The target is a carrier domain-containing protein from Sphingomonadales. Its site is a mostly helical surface with adjoining loops, where hydrophobic side chains lie among acidic ones.

Target sequence: MTDKENRLPPTEWPPLPQPGMIEEILDIIAHEAKLDRAALVPGATMESLGIPSLDMVEILFEVEERFGIYVPMGEEMVDTVYLHDLIRVLADQMEPK

Starting binder, a 74-residue minibinder: SSLSKKEIIKIIRELRTDMEQLAEILFSLFKEAKNLKGEDGGEKEEILEMLEIMKKALRAIHRAIKALKKEAEQ

Co-folded model of the target and the binder:
């Protein structure tokens, strides 16, 4: 049993290396998935957002290109439940400046 | 000689269809990997490796589409 299976929905975003980076990522998601920006809260489940497979792939690639990172399809990516978790996986690939 | 704008647009549409199909397969495998909780024997690891290969293929297609769009805009 992992912490993610028994935890309350997150209410805050994970730390990111630069101010405003979270807004850039959420803008990419909202644009590519055609979602209301207001729906993109830390505790939203990936399931409830219902992002189509192609949109999800394009979001991932756009984030990788925008920030110059590579996000492996590892266990952390597979185990995402909340939008917060996805942001953390992306943030883990970003180096502090 | 070089491809016409019409030919480039047709190729872009075909690649987007392929990309959509591959993305659906990738997420089917993704869902399967999520269901292998507390597993055993490297089965989840093998699926994760397949996911990585498919992601790289999808990324190559995505980049090809972007390059073709740029070519068509000239």
């Amino acid at each position: 049993m992992t912490d993610k299976e028994n935890r309350l929905p997150p209410t805050e975003w994970p730390p990111l290396p630069q101010p405003g980076m979270i807004e850039e990522i959420l803008d990419i998601i909202a644009h590519e998935a055609k979602l209301d920006r207001a729906a993109l809260v830390p505790g939203a489940t990936m399931e409830s957002l219902g992002i189509p497979s192609l949109d999800m792939v394009e979001i991932l690639f756009e984030v990788e290109e925008r920030f110059g990172i590579y996000v492996p399809m590892g266990e952390e990516m597979v185990d995402t439940v909340y939008l917060h978790d996805l942001i953390r996986v992306l943030a883990d690939q970003m180096e502090p400046k | 000689s070089s491809l016409s704008k019409k030919e480039i647009i047709k190729i872009i549409r075909e690649l987007r269809t392929d990309m959509e199909q591959l993305a659906e397969i990738l997420f089917s495998l993704f869902k399967e990997a999520k269901n292998l909780k507390g597993e055993d024997g490297g089965e989840k690891e093998e699926i994760l490796e397949m996911l990585e290969i498919m992601k790289k293929a999808l990324r190559a297609i995505h980049r090809a589409i972007k390059a073709l769009k740029k070519e068509a805009e000239q």

All structures and binding effects described here are inferred by computation, not observed in experiments.

The binder meets the target with two helices. Helix 1 runs from the target's Ser53 and Leu54 to its Val78, while helix 2 lies along its Phe61, Tyr70 and Met73. Each step makes substitutions in the best design so far and is compared with it.

The first step, Glu24→Arg, greatly reduces predicted binding. Either side chain only grazes the target's Ser53, yet the pose shifts, and the binder's Met19, Phe30 and Ala33 lose contact with the target's Phe61, Met77 and Val78, respectively. The local contacts do not explain this movement.

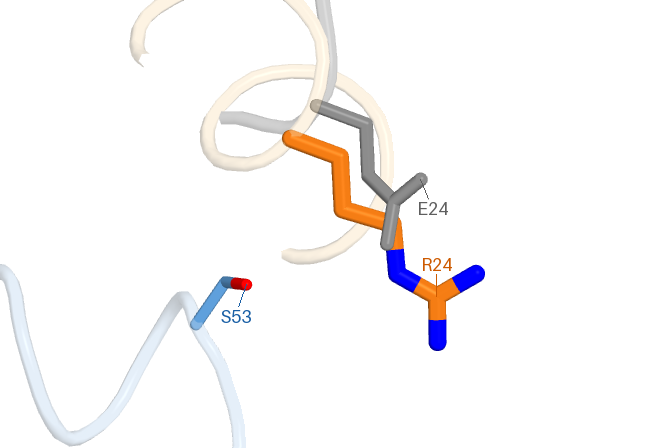
Glu24→Arg near the target's Ser53, with the old binder laid onto the new pose, the old side chain gray, the new one orange and target residues blue. Each close-up shows one of several predicted models, with close polar atoms joined by dashes; only those that persist from model to model count as bonds in the text.

With Leu58→Tyr, computed binding goes down. In helix 2, leucine rests against the target's Val57 and Phe61. Tyrosine keeps Val57 and hydrogen-bonds to the target's Glu58, but loses Phe61, as does the binder's Met19. The polar bond seems a poor trade for that hydrophobic cover.

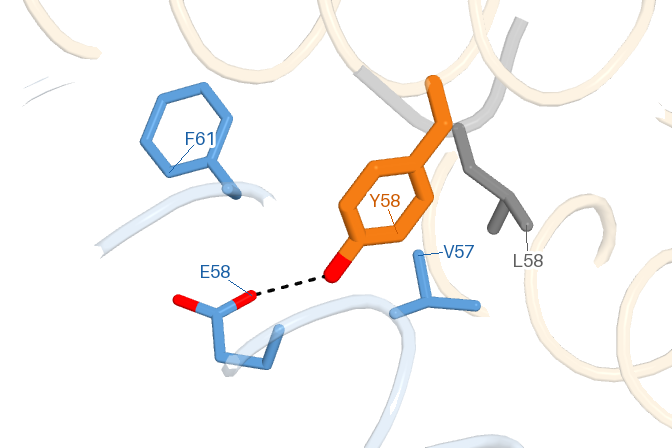
Leu58→Tyr beside the target's Val57, Glu58 and Phe61.

Glu52→Asp + Lys55→Arg + Leu58→Phe scores far below the starting design, and no reliable complex is predicted. The original helix 2 residues span the target from Val57 and Phe61 to Tyr70 and Met73. Shortening one and enlarging two may spoil that fit, though their effects cannot be separated.

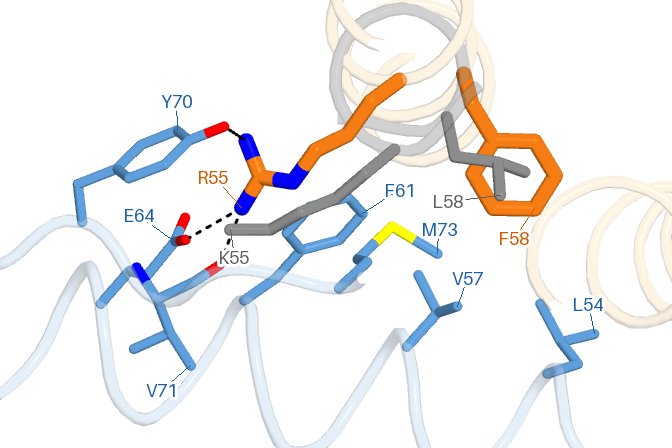
Lys55→Arg and Leu58→Phe with the target's Leu54, Val57, Phe61, Glu64, Tyr70, Val71 and Met73.

Lys66→Gln leaves predicted binding essentially unchanged. Lysine, late in helix 2, forms salt bridges with the target's Glu62 and Glu65, whereas glutamine makes no lasting contact. These peripheral charge pairs appear to add little, perhaps because water competes for them. The lysine stays.

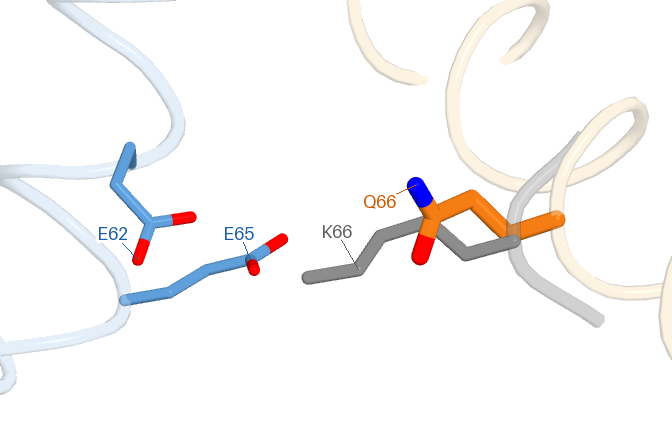
Lys66→Gln near the target's Glu62 and Glu65.

Arg16→Leu + Glu20→Leu + Ala33→Asn gives a far poorer predicted binder, with no dependable placement on the target. The original helix 1 residues form a salt bridge with the target's Glu58 and touch its Leu54 and Val78, respectively. Polar asparagine may sit badly against valine, but no substitution can be singled out.

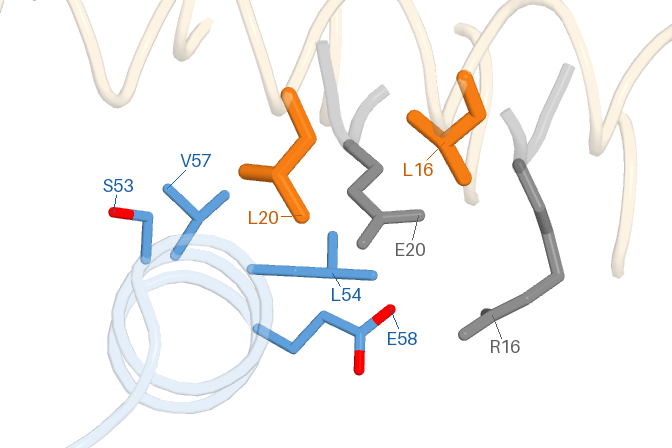
Glu20→Leu and Arg16→Leu, laid onto the earlier pose, with the target's Ser53, Leu54, Val57 and Glu58.

Computed binding falls sharply with Lys34→Tyr + Lys55→Asn + Lys66→Glu. The binder's Lys55 reaches the target's Leu60, Phe61, Tyr70 and Met73, pairs with Glu64 and hydrogen-bonds to the Val71 backbone; the shorter asparagine only brushes Met73. Tyr34 trades a hydrogen bond to the target's Thr80 backbone for one to Met73, and Glu66 holds no contact. Emptying the space around position 55 is a plausible cause, though not an isolated one.

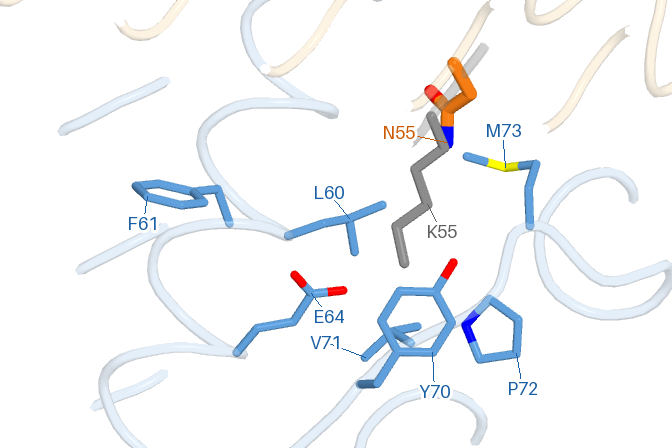
Lys55→Asn with the target's Leu60, Phe61, Glu64 and Tyr70 through Met73.

With Arg16→Glu, predicted binding is improved, and the substitution is carried forward. The helix 1 salt bridge to the target's Glu58 disappears, and glutamate finds no steady partner. Farther along, the binder's Lys34 gains a hydrogen bond to the target's Val78 backbone. The contacts offer no clear reason for the gain, but the salt bridge is evidently dispensable.

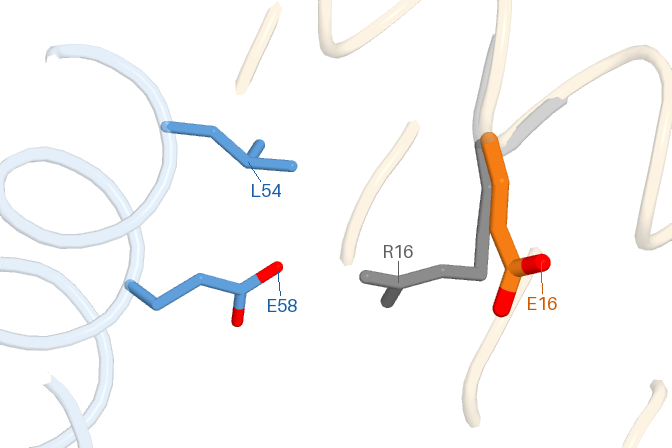
Arg16→Glu near the target's Leu54 and Glu58.

Leu51→Phe scores far below the best design so far. In that design, this helix 2 leucine only skims the target's Met73 and Val78. Phenylalanine sits more firmly against Met73, but the binder's Ala33 loses the target's Val78, and its Lys34 loses both backbone hydrogen bonds. The larger ring may push the end of helix 1 away, a cost that a new salt bridge from the binder's Lys37 to the target's Asp79 does not offset.

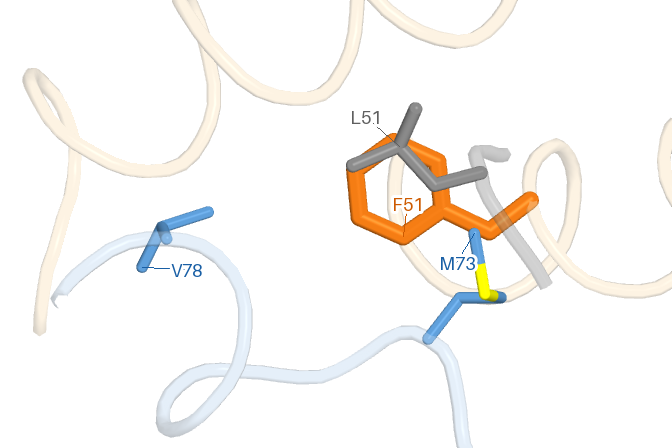
Leu51→Phe beside the target's Met73 and Val78.

Predicted binding is reduced by Glu52→Val. From helix 2, glutamate lies against the target's Tyr70 and hydrogen-bonds to both it and the Met73 backbone. Valine is short, has no polar tip and makes only faint contact with Met73, suggesting that this loop favors a partner with reach and hydrogen-bonding ability.

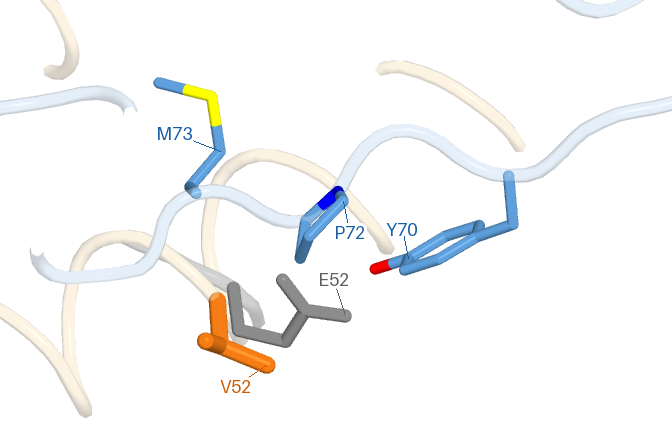
Glu52→Val with the target's Tyr70, Pro72 and Met73.

Lys55→Phe sends computed binding far down. The ring contacts only the target's Val57 and Met73, giving up lysine's wider packing, its salt bridge to Glu64 and its hydrogen bond to the Val71 backbone. The pose shifts, and helix 1 loses several hydrophobic contacts. In these surroundings the rigid ring seems unable to settle where the flexible lysine does.

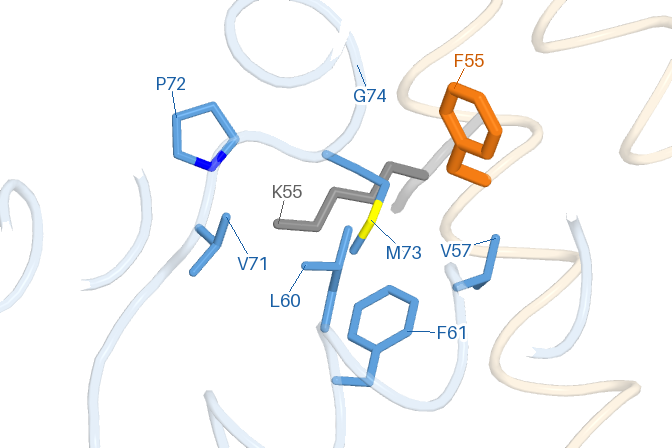
Lys55→Phe with the target's Val57, Leu60, Phe61 and Val71 through Gly74.

Ala23→Gly + Leu26→Lys + Phe27→Tyr greatly reduces predicted binding, leaving the pose uncertain. The original residues, midway along helix 1, face the target's Ser53, Leu54, Met56 and Met73. Glycine can loosen a helix, and the other two bring a charge and a hydroxyl to a largely nonpolar patch, so any of them could contribute.

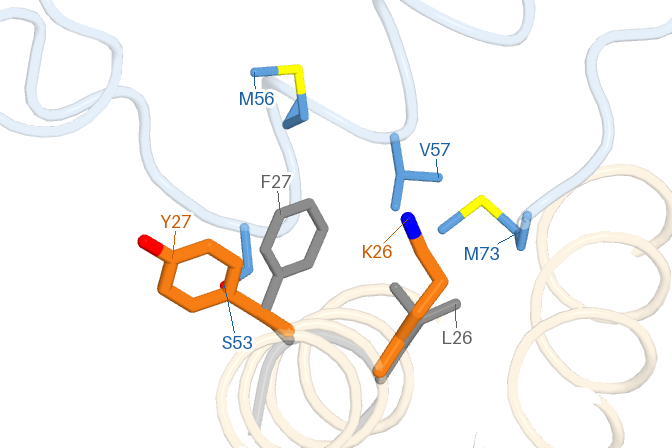
Phe27→Tyr and Leu26→Lys, laid onto the earlier pose, with the target's Ser53, Met56, Val57 and Met73.

Lys34→Leu makes a much poorer predicted binder. Leucine still touches the target's Val78 but cannot reproduce lysine's hydrogen bonds to the Val78 and Thr80 backbone. The binder's Ala33 and Lys44 also lose contacts nearby. Lysine's amino group probably fastens this end of helix 1 in a way that hydrophobic contact cannot.

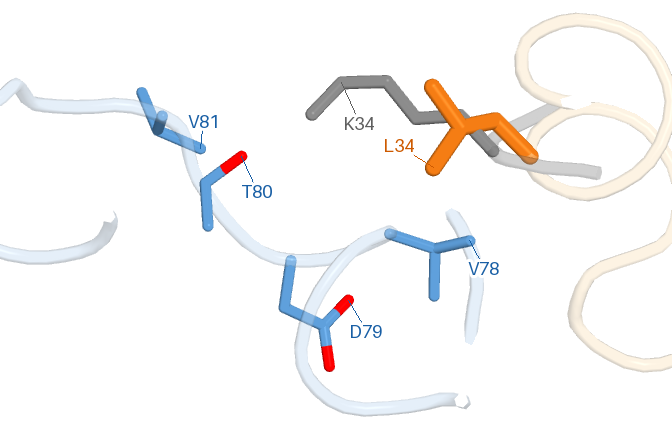
Lys34→Leu with the target's Val78, Asp79, Thr80 and Val81.

With His62→Trp, computed binding goes up, and tryptophan joins Glu16 in the best design so far. Histidine at this helix 2 position contacts only the target's Phe61. Tryptophan keeps that contact and extends over the target's Glu62 and Glu65, so its broader ring likely buries more surface without displacing anything.

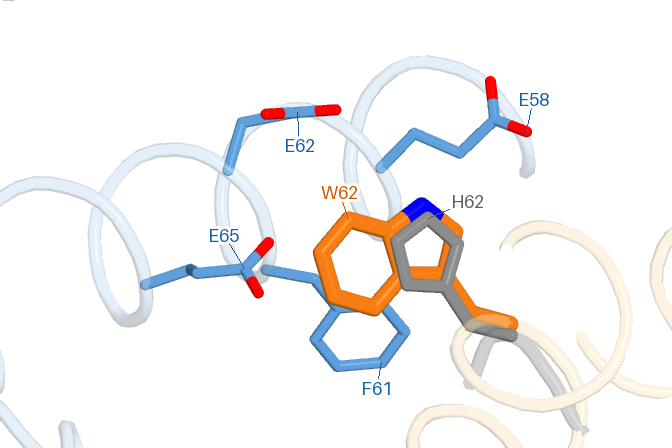
His62→Trp with the target's Glu58, Phe61, Glu62 and Glu65.

Lys55→Phe, now alongside Trp62, scores far below the best design so far. Of all lysine's target partners the ring retains only Met73, and the binder's Glu52 stops lying against the target's Tyr70. Once more, the polar bonds are lost with no packing to replace them.

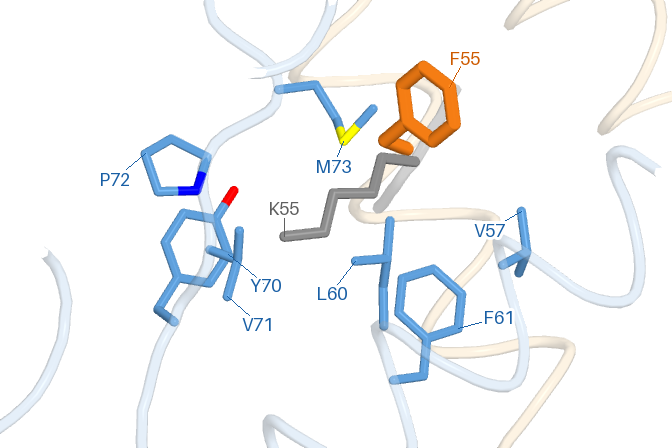
Lys55→Phe with the target's Val57, Leu60, Phe61 and Tyr70 through Met73.

Predicted binding is about the same after Ser28→Ala, which is not kept. Neither residue at this helix 1 position has a stable contact with the target. The binder's Lys34 loses its packing against the target's Val78, with no evident cost.

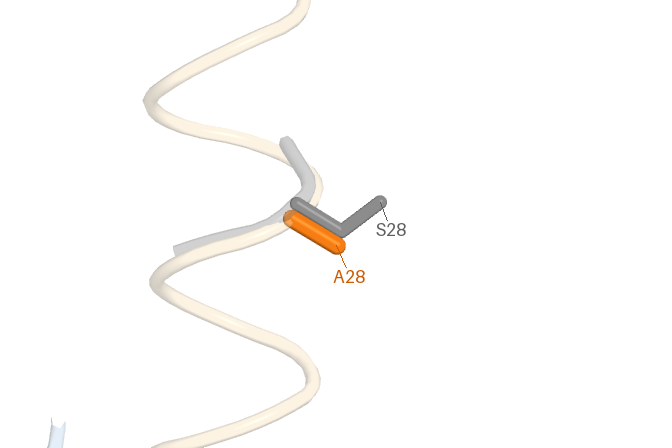
Ser28→Ala, with no target residue close enough to be drawn.

Phe30→Leu + Lys55→Phe + Arg63→His improves predicted binding, and all three are kept. In helix 1, the binder's Phe30 covers the target's Met73, Met77 and Val78, while leucine touches only Val78. Phe55 now nestles among the target's Leu60, Phe61, Val71 and Met73. The binder's Leu26 gains contact with Met73, and its Arg59 lies against and hydrogen-bonds to the target's Tyr70. Position 63 has no steady contact before or after. The smaller Leu30 may make room around Met73 for the ring, which would fit the poor results for Phe55 alongside Phe30. That remains an inference, since neither Leu30 nor His63 is tested alone.

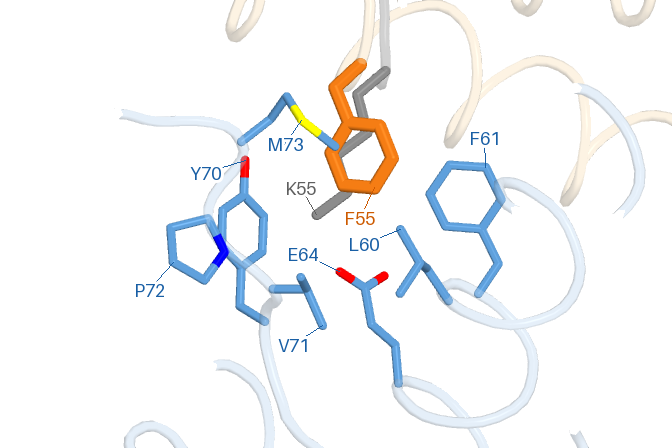
Lys55→Phe with the target's Leu60, Phe61, Glu64 and Tyr70 through Met73.

The best design overall carries Arg16→Glu + Phe30→Leu + Lys55→Phe + His62→Trp + Arg63→His. It is a far better predicted binder than the start, and its interface is modelled with confidence.

Final sequence: SSLSKKEIIKIIRELETDMEQLAEILFSLLKEAKNLKGEDGGEKEEILEMLEIMFKALRAIWHAIKALKKEAEQ

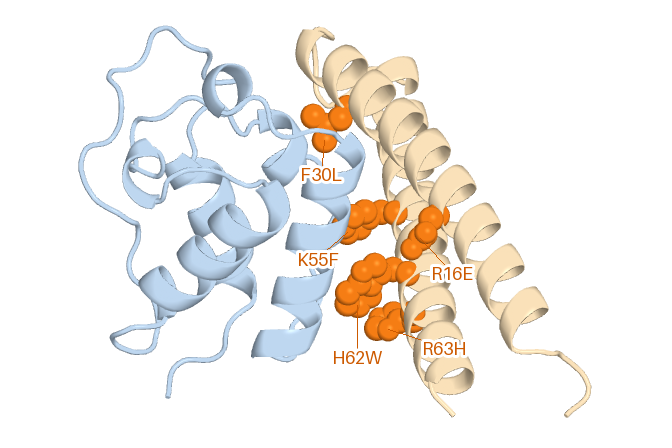
The whole final complex, with the target pale blue, the binder pale orange and side chains that differ from the start as orange spheres.

Against this target, the predictions favor a closely fitted hydrophobic center with hydrogen bonds to the neighboring loops. On the binder, that means leucine at 58 against the target's Val57 and Phe61, and a broad aromatic at 62 over Phe61. Position 55 needs to fill the space between the target's Leu60, Phe61 and Met73, either with lysine or with phenylalanine accompanied by Leu30 and His63. The binder's Glu52 and Lys34 supply long, polar side chains that reach the target's Tyr70 and backbone, and Ala23, Leu26 and Phe27 are best left nonpolar, though they are tested only together. Salt bridges from binder positions 16 and 66 appear optional, with glutamate preferred to arginine at 16. The predictions disfavor arginine at 24, extra bulk at 51, tyrosine at 58, aliphatic replacements at 34 or 52, and phenylalanine placed at 55 on its own.